# Designing a nanobody against a lysine-rich helical face

This DUF305 domain-containing protein from Pseudomonas offers a binder a difficult surface. The site lies on helices, where long charged side chains surround small greasy patches. Lys50, Lys57, Lys69, Lys77 and Lys87 bring positive charge, Asp70, Glu76 and Asp83 bring negative charge, and Val49, Leu56, Ile72, Ala73 and Ala80 supply the hydrophobic ground between them. A binder has to bury some of that grease without stranding the charges.

The binder here is a nanobody, numbered sequentially along the chain shown. Its structures and outcomes alike are computed, not measured: each verdict is an in silico prediction that rests on how a model scores the interface.

Target sequence: MKSESMPMPSEQMDHSKMDGMKKMGGMSKTGDVDYDFAANMRMHHQMAVKMAQAELKSGKNPEMLRMAKDIIAAQEKEIAVFDQWIKTNKKP

Starting nanobody: QVQLQESGGGLVQPGGSLRLSCAASGTDFGLYGAGWYRQAPGKERELVASIYFRGSTDYAESVEGRFTISRDNVKNTLYLQMNSLKPEDTAMYYCRDIITDSWGQGTQVTVSS

The two are predicted to dock like this:
Amino acid sequence: MKSESMPMPSEQMDHSKMDGMKKMGGMSKTGDVDYDFAANMRMHHQMAVKMAQAELKSGKNPEMLRMAKDIIAAQEKEIAVFDQWIKTNKKP
Amino acid sequence: QVQLQESGGGLVQPGGSLRLSCAASGTDFGLYGAGWYRQAPGKERELVASIYFRGSTDYAESVEGRFTISRDNVKNTLYLQMNSLKPEDTAMYYCRDIITDSWGQGTQVTVSS
């Protein structure tokens, strides 16, 4: 995305953001702040749960293992809340 | 990578029972939340039941008391026990891993006299 010498038109910036979104799991940018928050936070939560699962499979530190379990438990419920809100408020 | 395969659908009379199964590979229902969804003809896909990492469950109001979600972590399989089936339960039923957004191909449940 960053170019030190080039002003980016919004169309070009949007394409660069889409490439970065694929690396970070894709970001919603519809301009609806509430919808974009819900969609993006859901994706970030999905990434956090995957990281916590890796800790559970290979981690050895008891405090980190406990934190991983708590992260999965809390954030998957928040994913469900985001899913329902998005369904109720979905945009075409 | 992640593969989900539903089975157990079929034709049943009102008041009957079915048990759906969802076999998983490439994911682990014991470490992630998972759920069953359904889609009737001409309708949007809707959540039926969810089960979470620590075993808590949620159900759609229309199925609560009649359906039970469960899982077997040894077989890595998700289940939906459906009792007291009604014609409005007729739909294609899908299982889903909520973390990877993976879906099965679906299994048809038809409740008809």

In the starting model, the binder's CDR2 does much of the work. Tyr52 lies against Glu76, Lys77 and Ala80, Phe53 covers Leu56, Lys69, Ile72 and Ala73, and Arg54 forms a salt bridge with Asp70. CDR1 adds contacts around Gln53 and Glu76, while CDR3 reaches Arg42, Gln46, Val49 and Asp83. This design is the first reference. Each variant is compared with the reference of the moment, which changes only when a variant is predicted to do better.

## Glycine 33 to asparagine, phenylalanine 53 to glutamate, aspartate 101 to arginine

This variant makes one swap in each CDR. It is predicted to bind far worse, and the reference stays. In the reference, Gly33 makes a backbone hydrogen bond to Glu76, Phe53 fills the greasy patch, and Asp101 pairs with Arg42 and hydrogen-bonds to Gln46. With the swaps, the model finds no arrangement it trusts. A likely contributor is the negative charge placed where Phe53 met Leu56 and Ile72, but the three swaps can't be separated.

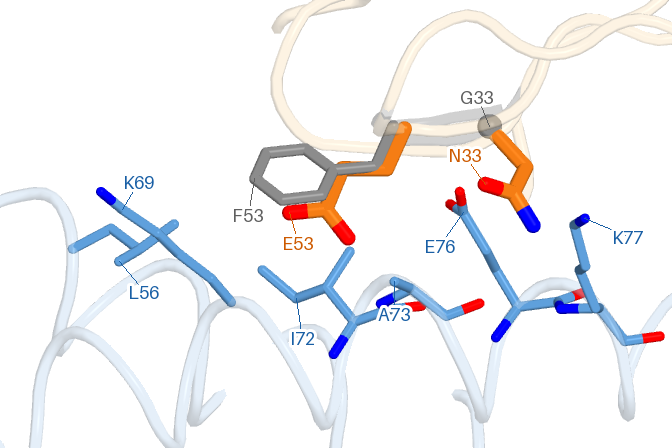
Glycine 33 to asparagine and phenylalanine 53 to glutamate, laid onto the earlier pose, with old side chains gray, new ones orange and target residues including Leu56, Ile72 and Glu76 blue. Throughout, dashed lines are the polar contacts of just the one model drawn; the discussion ignores those that don't recur across predictions.

## Leucine 31 to serine

This variant has a single swap in CDR1. Predicted binding is about the same, so the reference stays. Leu31 rests against the target's Gln53 and Lys57; Ser31 gives up that packing and hydrogen-bonds to Gln53 instead. The likely reading is that a polar contact makes up for a modest hydrophobic one beside these polar target residues.

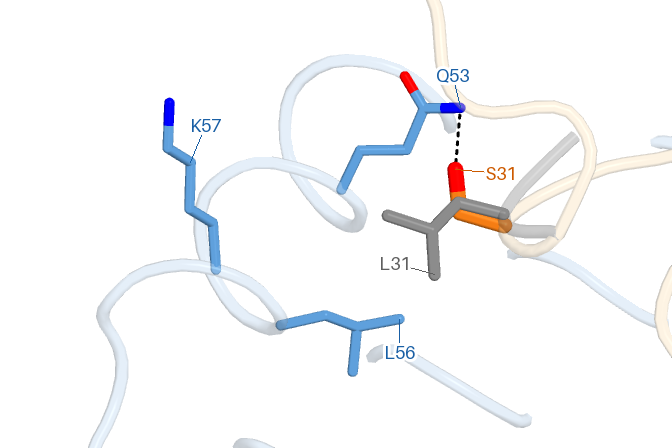
Leucine 31 to serine, shown with target residues Gln53, Leu56 and Lys57.

## Serine 56 to aspartate, isoleucine 98 to leucine

One swap is in CDR2 and the other in CDR3. The modelled interface improves, and this variant becomes the reference. Ser56 hydrogen-bonds to the target's Lys77, and Asp56 turns that into a salt bridge. Position 98 keeps the same backbone hydrogen bond to Gln46 with either side chain. The new charge pairing is the more visible change, though the two swaps came together and neither can claim the gain.

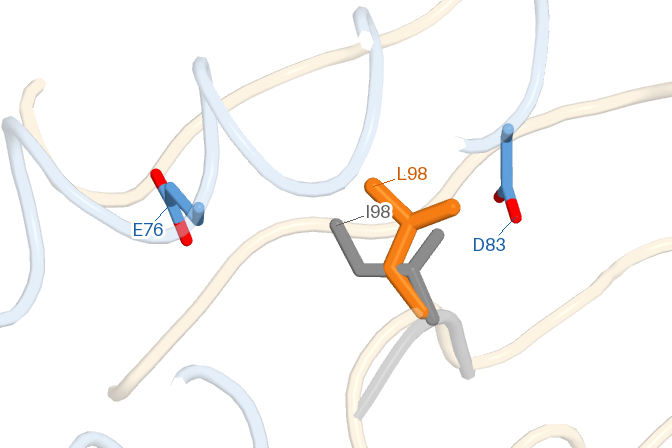
Isoleucine 98 to leucine, shown with target residues Glu76 and Asp83.

## Leucine 31 to serine, tyrosine 52 to isoleucine, phenylalanine 53 to leucine

The serine swap returns, now joined by two in CDR2. The variant is predicted to bind far worse, and the reference stays. Tyr52 and Phe53 together cover a stretch of target from Leu56 to Ala80, and the model no longer places the binder with confidence. Serine 31 alone cost little in the starting design, so suspicion falls on CDR2, where both replacements are still hydrophobic but lack an aromatic ring.

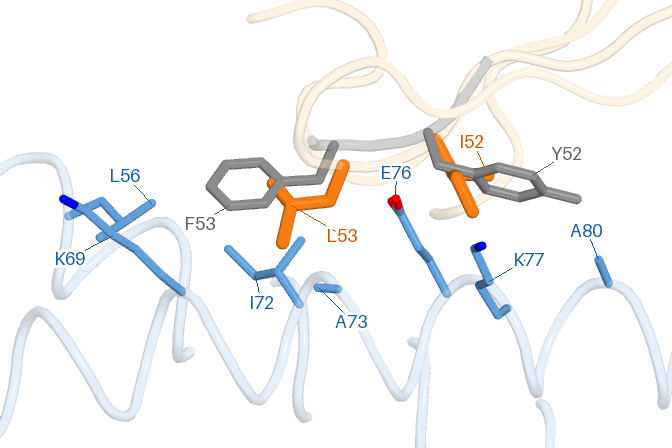
Tyrosine 52 to isoleucine and phenylalanine 53 to leucine, laid onto the earlier pose, near target residues Leu56, Ile72, Glu76 and Lys77.

## Glycine 33 to lysine

This is a lone swap in CDR1. Predicted binding is far weaker, and the reference stays. Gly33 sits close enough to Glu76 for a backbone hydrogen bond, and the model loses its reliable pose once lysine replaces it. On charge alone, lysine should suit glutamate, so the problem is more likely size: a long side chain arrives where there was none.

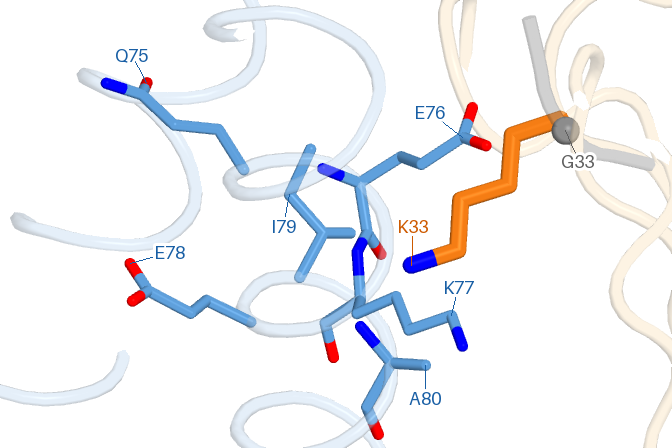
Glycine 33 to lysine, laid onto the earlier pose, near target residues Glu76, Lys77 and Ala80.

## Phenylalanine 53 to aspartate, arginine 96 to glutamine, aspartate 101 to phenylalanine

This variant combines one CDR2 swap with two in CDR3. The modelled interface deteriorates badly, and the reference stays. Phe53 loses its greasy bulk, Arg96 loses the charge that pairs with the target's Asp83, and Asp101 loses the one that pairs with Arg42. No dependable pose remains. Each swap removes chemistry that matched its surroundings, and the result doesn't show which loss matters most.

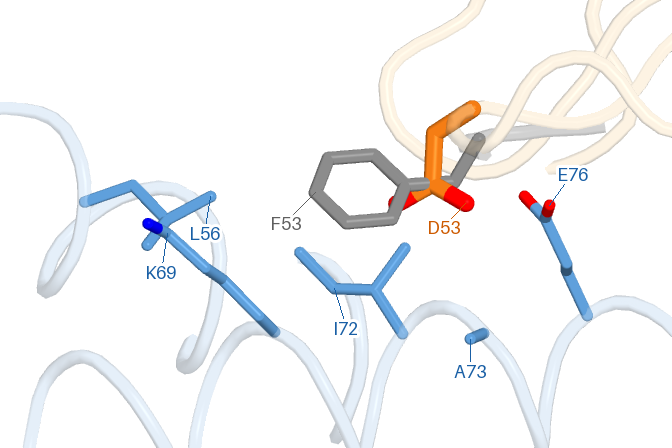
Phenylalanine 53 to aspartate, laid onto the earlier pose, near target residues Leu56, Lys69, Ile72 and Ala73.

## Tyrosine 32 to asparagine, tyrosine 52 to arginine, aspartate 101 to glutamine

Here the swaps fall in all three CDRs. The variant is predicted to bind far worse, and the reference stays. Tyr32 packs against Val49 and Gln53, Tyr52 against Glu76, Lys77 and Ala80, and Asp101 holds Arg42. The model can't settle on a replacement for this arrangement. Arginine at 52 has no aromatic ring and brings positive charge close to Lys77, which may hurt, but the blame remains shared.

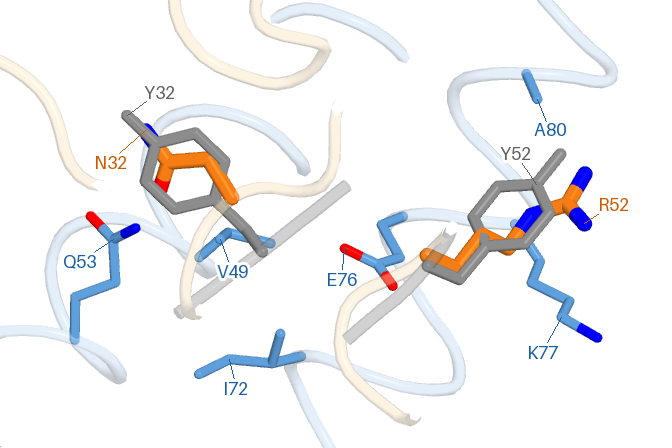
Tyrosine 32 to asparagine and tyrosine 52 to arginine, laid onto the earlier pose, near target residues Val49, Gln53, Glu76 and Lys77.

## Tyrosine 52 to serine, isoleucine 99 to serine

Two large side chains, one in CDR2 and one in CDR3, become small polar ones. Predicted binding is far weaker, and the reference stays. Tyr52 covers Glu76, Lys77 and Ala80, while Ile99 packs on Gln46, Val49 and Lys50. Serine is too small to cover as much at either place, which probably explains the lost pose, though not how the damage divides.

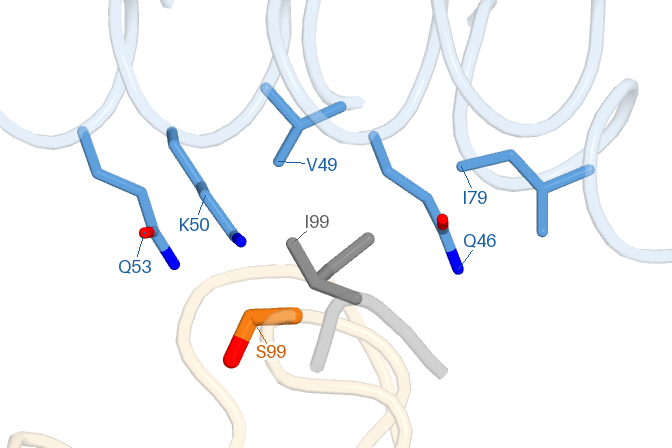
Isoleucine 99 to serine, laid onto the earlier pose, near target residues Gln46, Val49 and Lys50.

## Glycine 33 to alanine, aspartate 56 to serine, leucine 98 to isoleucine

This variant adds a methyl group in CDR1 and returns positions 56 and 98 to their starting residues. Predicted binding is about the same, and the reference stays. Ala33 packs on Glu76 but loses the backbone hydrogen bond, Ser56 has only a hydrogen bond to Lys77, and Ile98 shifts its backbone hydrogen bond to Arg42. The whole pose moves: Phe29 gains contacts around Gln53, while Asp101 loses its salt bridge with Arg42. Gains and losses may simply cancel.

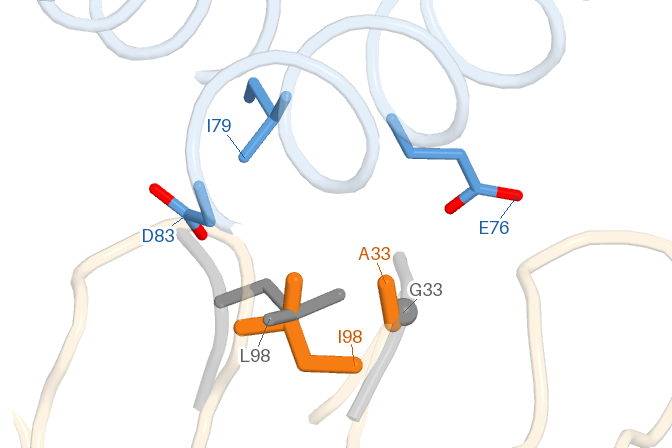
Glycine 33 to alanine and leucine 98 to isoleucine, shown with target residues Glu76, Ile79 and Asp83.

## Glycine 33 to alanine

Now the alanine swap stands alone. It is predicted to bind better and becomes the reference. Ala33 keeps the backbone hydrogen bond to Glu76 and adds packing against the same residue. Nearby, Asp28 and Phe29 pick up contacts with Lys57, Gln53 and Ala54, while Phe53 gives up its contact with Ala73. Alanine is probably small enough to add contact without the crowding suspected for lysine.

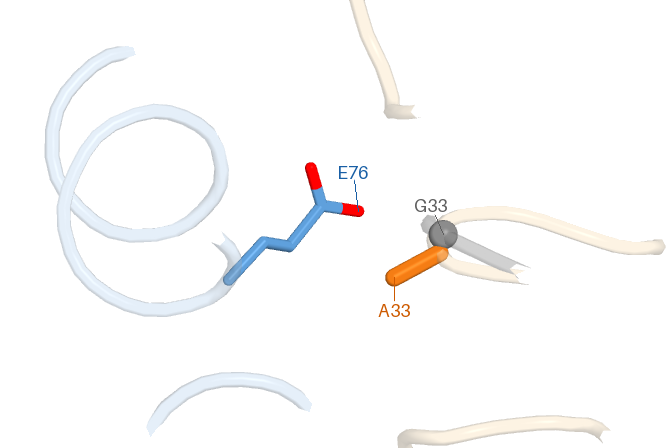
Glycine 33 to alanine, with the old binder laid onto the new pose, beside target residue Glu76.

## Tyrosine 32 to glycine, tyrosine 52 to phenylalanine, threonine 100 to glutamine

Again there is a swap in each CDR. Predicted binding is far stronger, and this variant becomes the reference. Tyr32 packs on Gln53 and Ile72, whereas Gly32 makes only glancing contact. Phe52 keeps all of Tyr52's partners, Glu76, Lys77 and Ala80, so the ring appears to matter more than the hydroxyl. Gln100 stays at the margin, near Lys50 and Gln53. Leu31 gains a backbone hydrogen bond to Gln53 and packs on Gln53 and Lys57, while the recent Asp28 and Phe29 contacts vanish. The contacts don't fully explain so large a gain, nor which swap drives it.

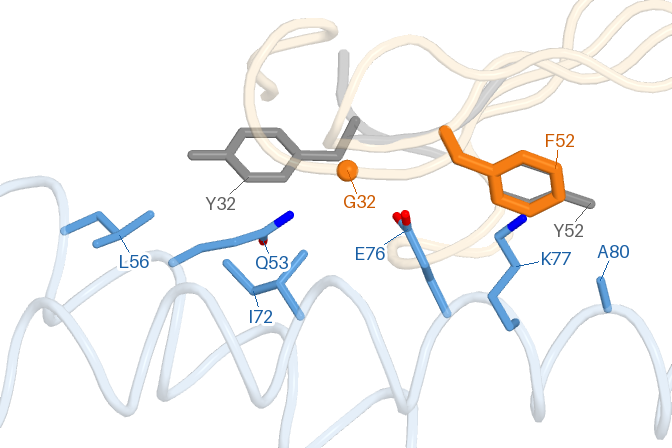
Tyrosine 32 to glycine and tyrosine 52 to phenylalanine, shown with target residues Gln53, Ile72, Glu76, Lys77 and Ala80.

## Arginine 54 to tryptophan, arginine 96 to tryptophan, isoleucine 99 to glutamine

Two arginines become tryptophan, and a CDR3 isoleucine becomes polar. The variant is predicted to bind far worse, and the reference stays. Arg54 and Arg96 form salt bridges with the target's Asp70 and Asp83, and Ile99 packs on Val49. The confident pose disappears. Tryptophan is large but uncharged, so it can't replace either salt bridge, a plausible cause that the joint swap leaves unproven.

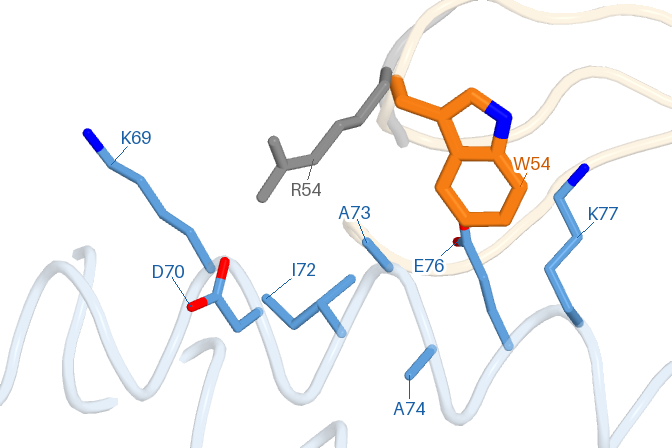
Arginine 54 to tryptophan, laid onto the earlier pose, near target residues Asp70, Ala73 and Lys77.

## Phenylalanine 53 to leucine, arginine 54 to aspartate, leucine 98 to alanine

Two neighbors in CDR2 change along with one residue in CDR3. The modelled interface deteriorates sharply, and the reference stays. Phe53 gives up its ring, Leu98 gives up most of the side chain that packs on Ile79 and Ala80, and Arg54 reverses its charge. Asp54 would face the target's Asp70, so repulsion probably replaces attraction there. With no trustworthy pose, the three effects remain entangled.

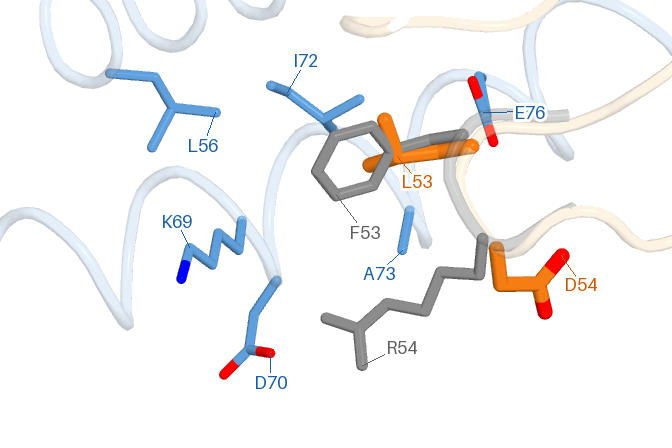
Phenylalanine 53 to leucine and arginine 54 to aspartate, laid onto the earlier pose, near target residues Leu56, Asp70, Ile72 and Ala73.

## Phenylalanine 53 to proline, leucine 98 to lysine, glutamine 100 to glycine

One swap is in CDR2 and two are in CDR3. Predicted binding is far weaker, and the reference stays. Phe53 and Leu98 both rest on hydrophobic parts of the target, the first on Leu56, Ile72 and Ala73, the second on Ile79 and Ala80. Gln100 has little contact to lose. Proline is smaller and has no aromatic ring, and lysine brings charge to a greasy spot; either could contribute to the missing pose.

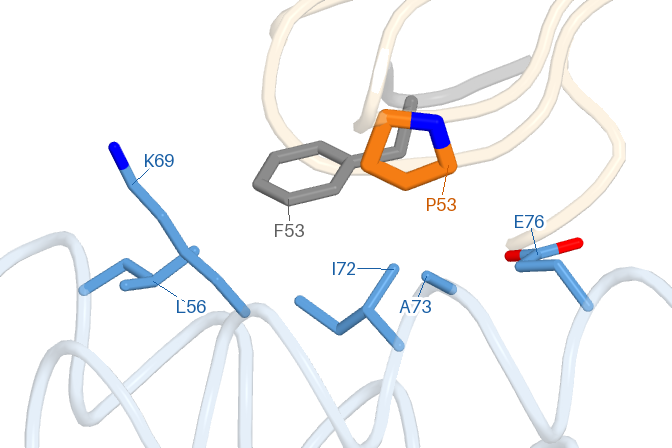
Phenylalanine 53 to proline, shown with target residues Leu56, Lys69, Ile72 and Ala73.

## Leucine 31 to tyrosine, phenylalanine 53 to valine, aspartate 56 to tyrosine

This variant enlarges position 31, trims position 53 and removes the charge at 56. It is predicted to bind far worse, and the reference stays. This time the contacts can be read. Val53 keeps the backbone hydrogen bond to Glu76 but no longer reaches Leu56 or Lys69, Tyr56 loses the salt bridge and hardly meets Lys77, and Tyr31 keeps its backbone bond to Gln53 while packing on Leu56. Less coverage at 53 and a lost charge pair at 56 are both reasonable suspects.

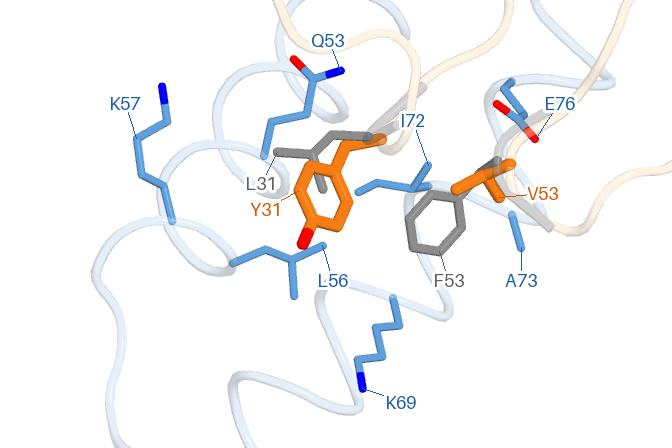
Leucine 31 to tyrosine and phenylalanine 53 to valine, shown with target residues Gln53, Leu56, Lys69 and Ile72.

## Leucine 98 to isoleucine

This is a single CDR3 swap between side chains of equal size. Predicted binding is about the same, and the reference stays. Leu98 makes a backbone hydrogen bond to Gln46 and packs on Ile79 and Ala80. Ile98 loses that packing and bonds to Arg42 instead, but Ile99 gains its own backbone bond to Arg42 and packs on Gln46 and Glu76. The new contacts probably offset the old.

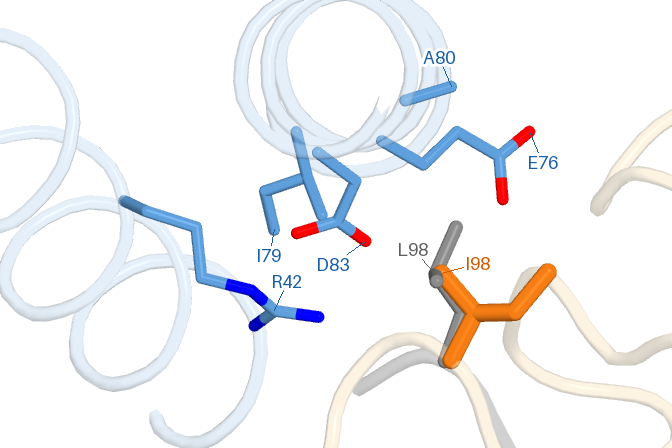
Leucine 98 to isoleucine, shown with target residues Arg42, Ile79, Ala80 and Asp83.

## The design that stands

The best design overall is the one carrying glycine 32, alanine 33, phenylalanine 52, aspartate 56, leucine 98 and glutamine 100. Its predicted binding is far stronger than that of the starting nanobody.

Final nanobody: QVQLQESGGGLVQPGGSLRLSCAASGTDFGLGAAGWYRQAPGKERELVASIFFRGDTDYAESVEGRFTISRDNVKNTLYLQMNSLKPEDTAMYYCRDLIQDSWGQGTQVTVSS

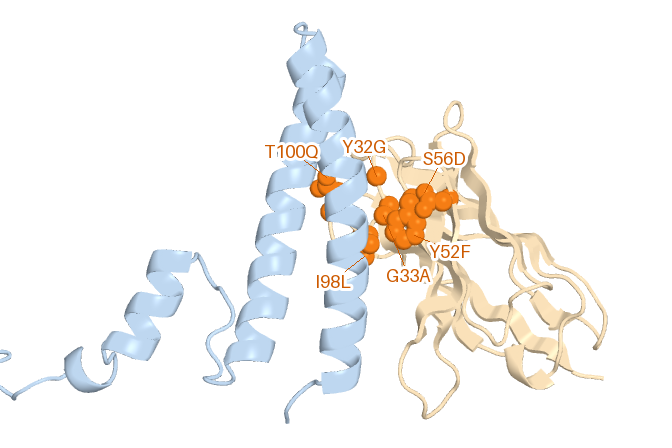
The whole final complex, with the target pale blue, the binder pale orange and the side chains that differ from the start as orange spheres.

## What this target wants from a binder

The predictions favor an aromatic pair in CDR2. Position 53 wants phenylalanine over Leu56, Lys69, Ile72 and Ala73: glutamate, aspartate, leucine, proline and valine all appear in much weaker variants, though always with other swaps. Position 52 wants a ring against Glu76, Lys77 and Ala80. Phenylalanine serves there, while isoleucine, arginine and serine appear only in variants that fail.

Around that pair, the predictions favor matching charge. Arginine at 54 and 96 suits Asp70 and Asp83, and aspartate at 56 suits Lys77, though no variant tests any of these alone. Aspartate 101 is less certain: every variant that replaces it fares far worse, yet its contact with Arg42 is absent from the final interface.

Position 33 has the clearest evidence. Alanine helps alone and lysine hurts alone, so a small residue is the safer choice beside Glu76. Position 98 accepts leucine or isoleucine about equally, while alanine and lysine appear only in failing combinations. Isoleucine 99 is best left hydrophobic against Val49. Position 31 tolerates serine in the starting design, and glycine at 32 is compatible with the best result.

What to avoid, then, is polar or shrunken side chains over the greasy patch, bulk at position 33, and swaps that cancel or reverse a charge already paired with the target.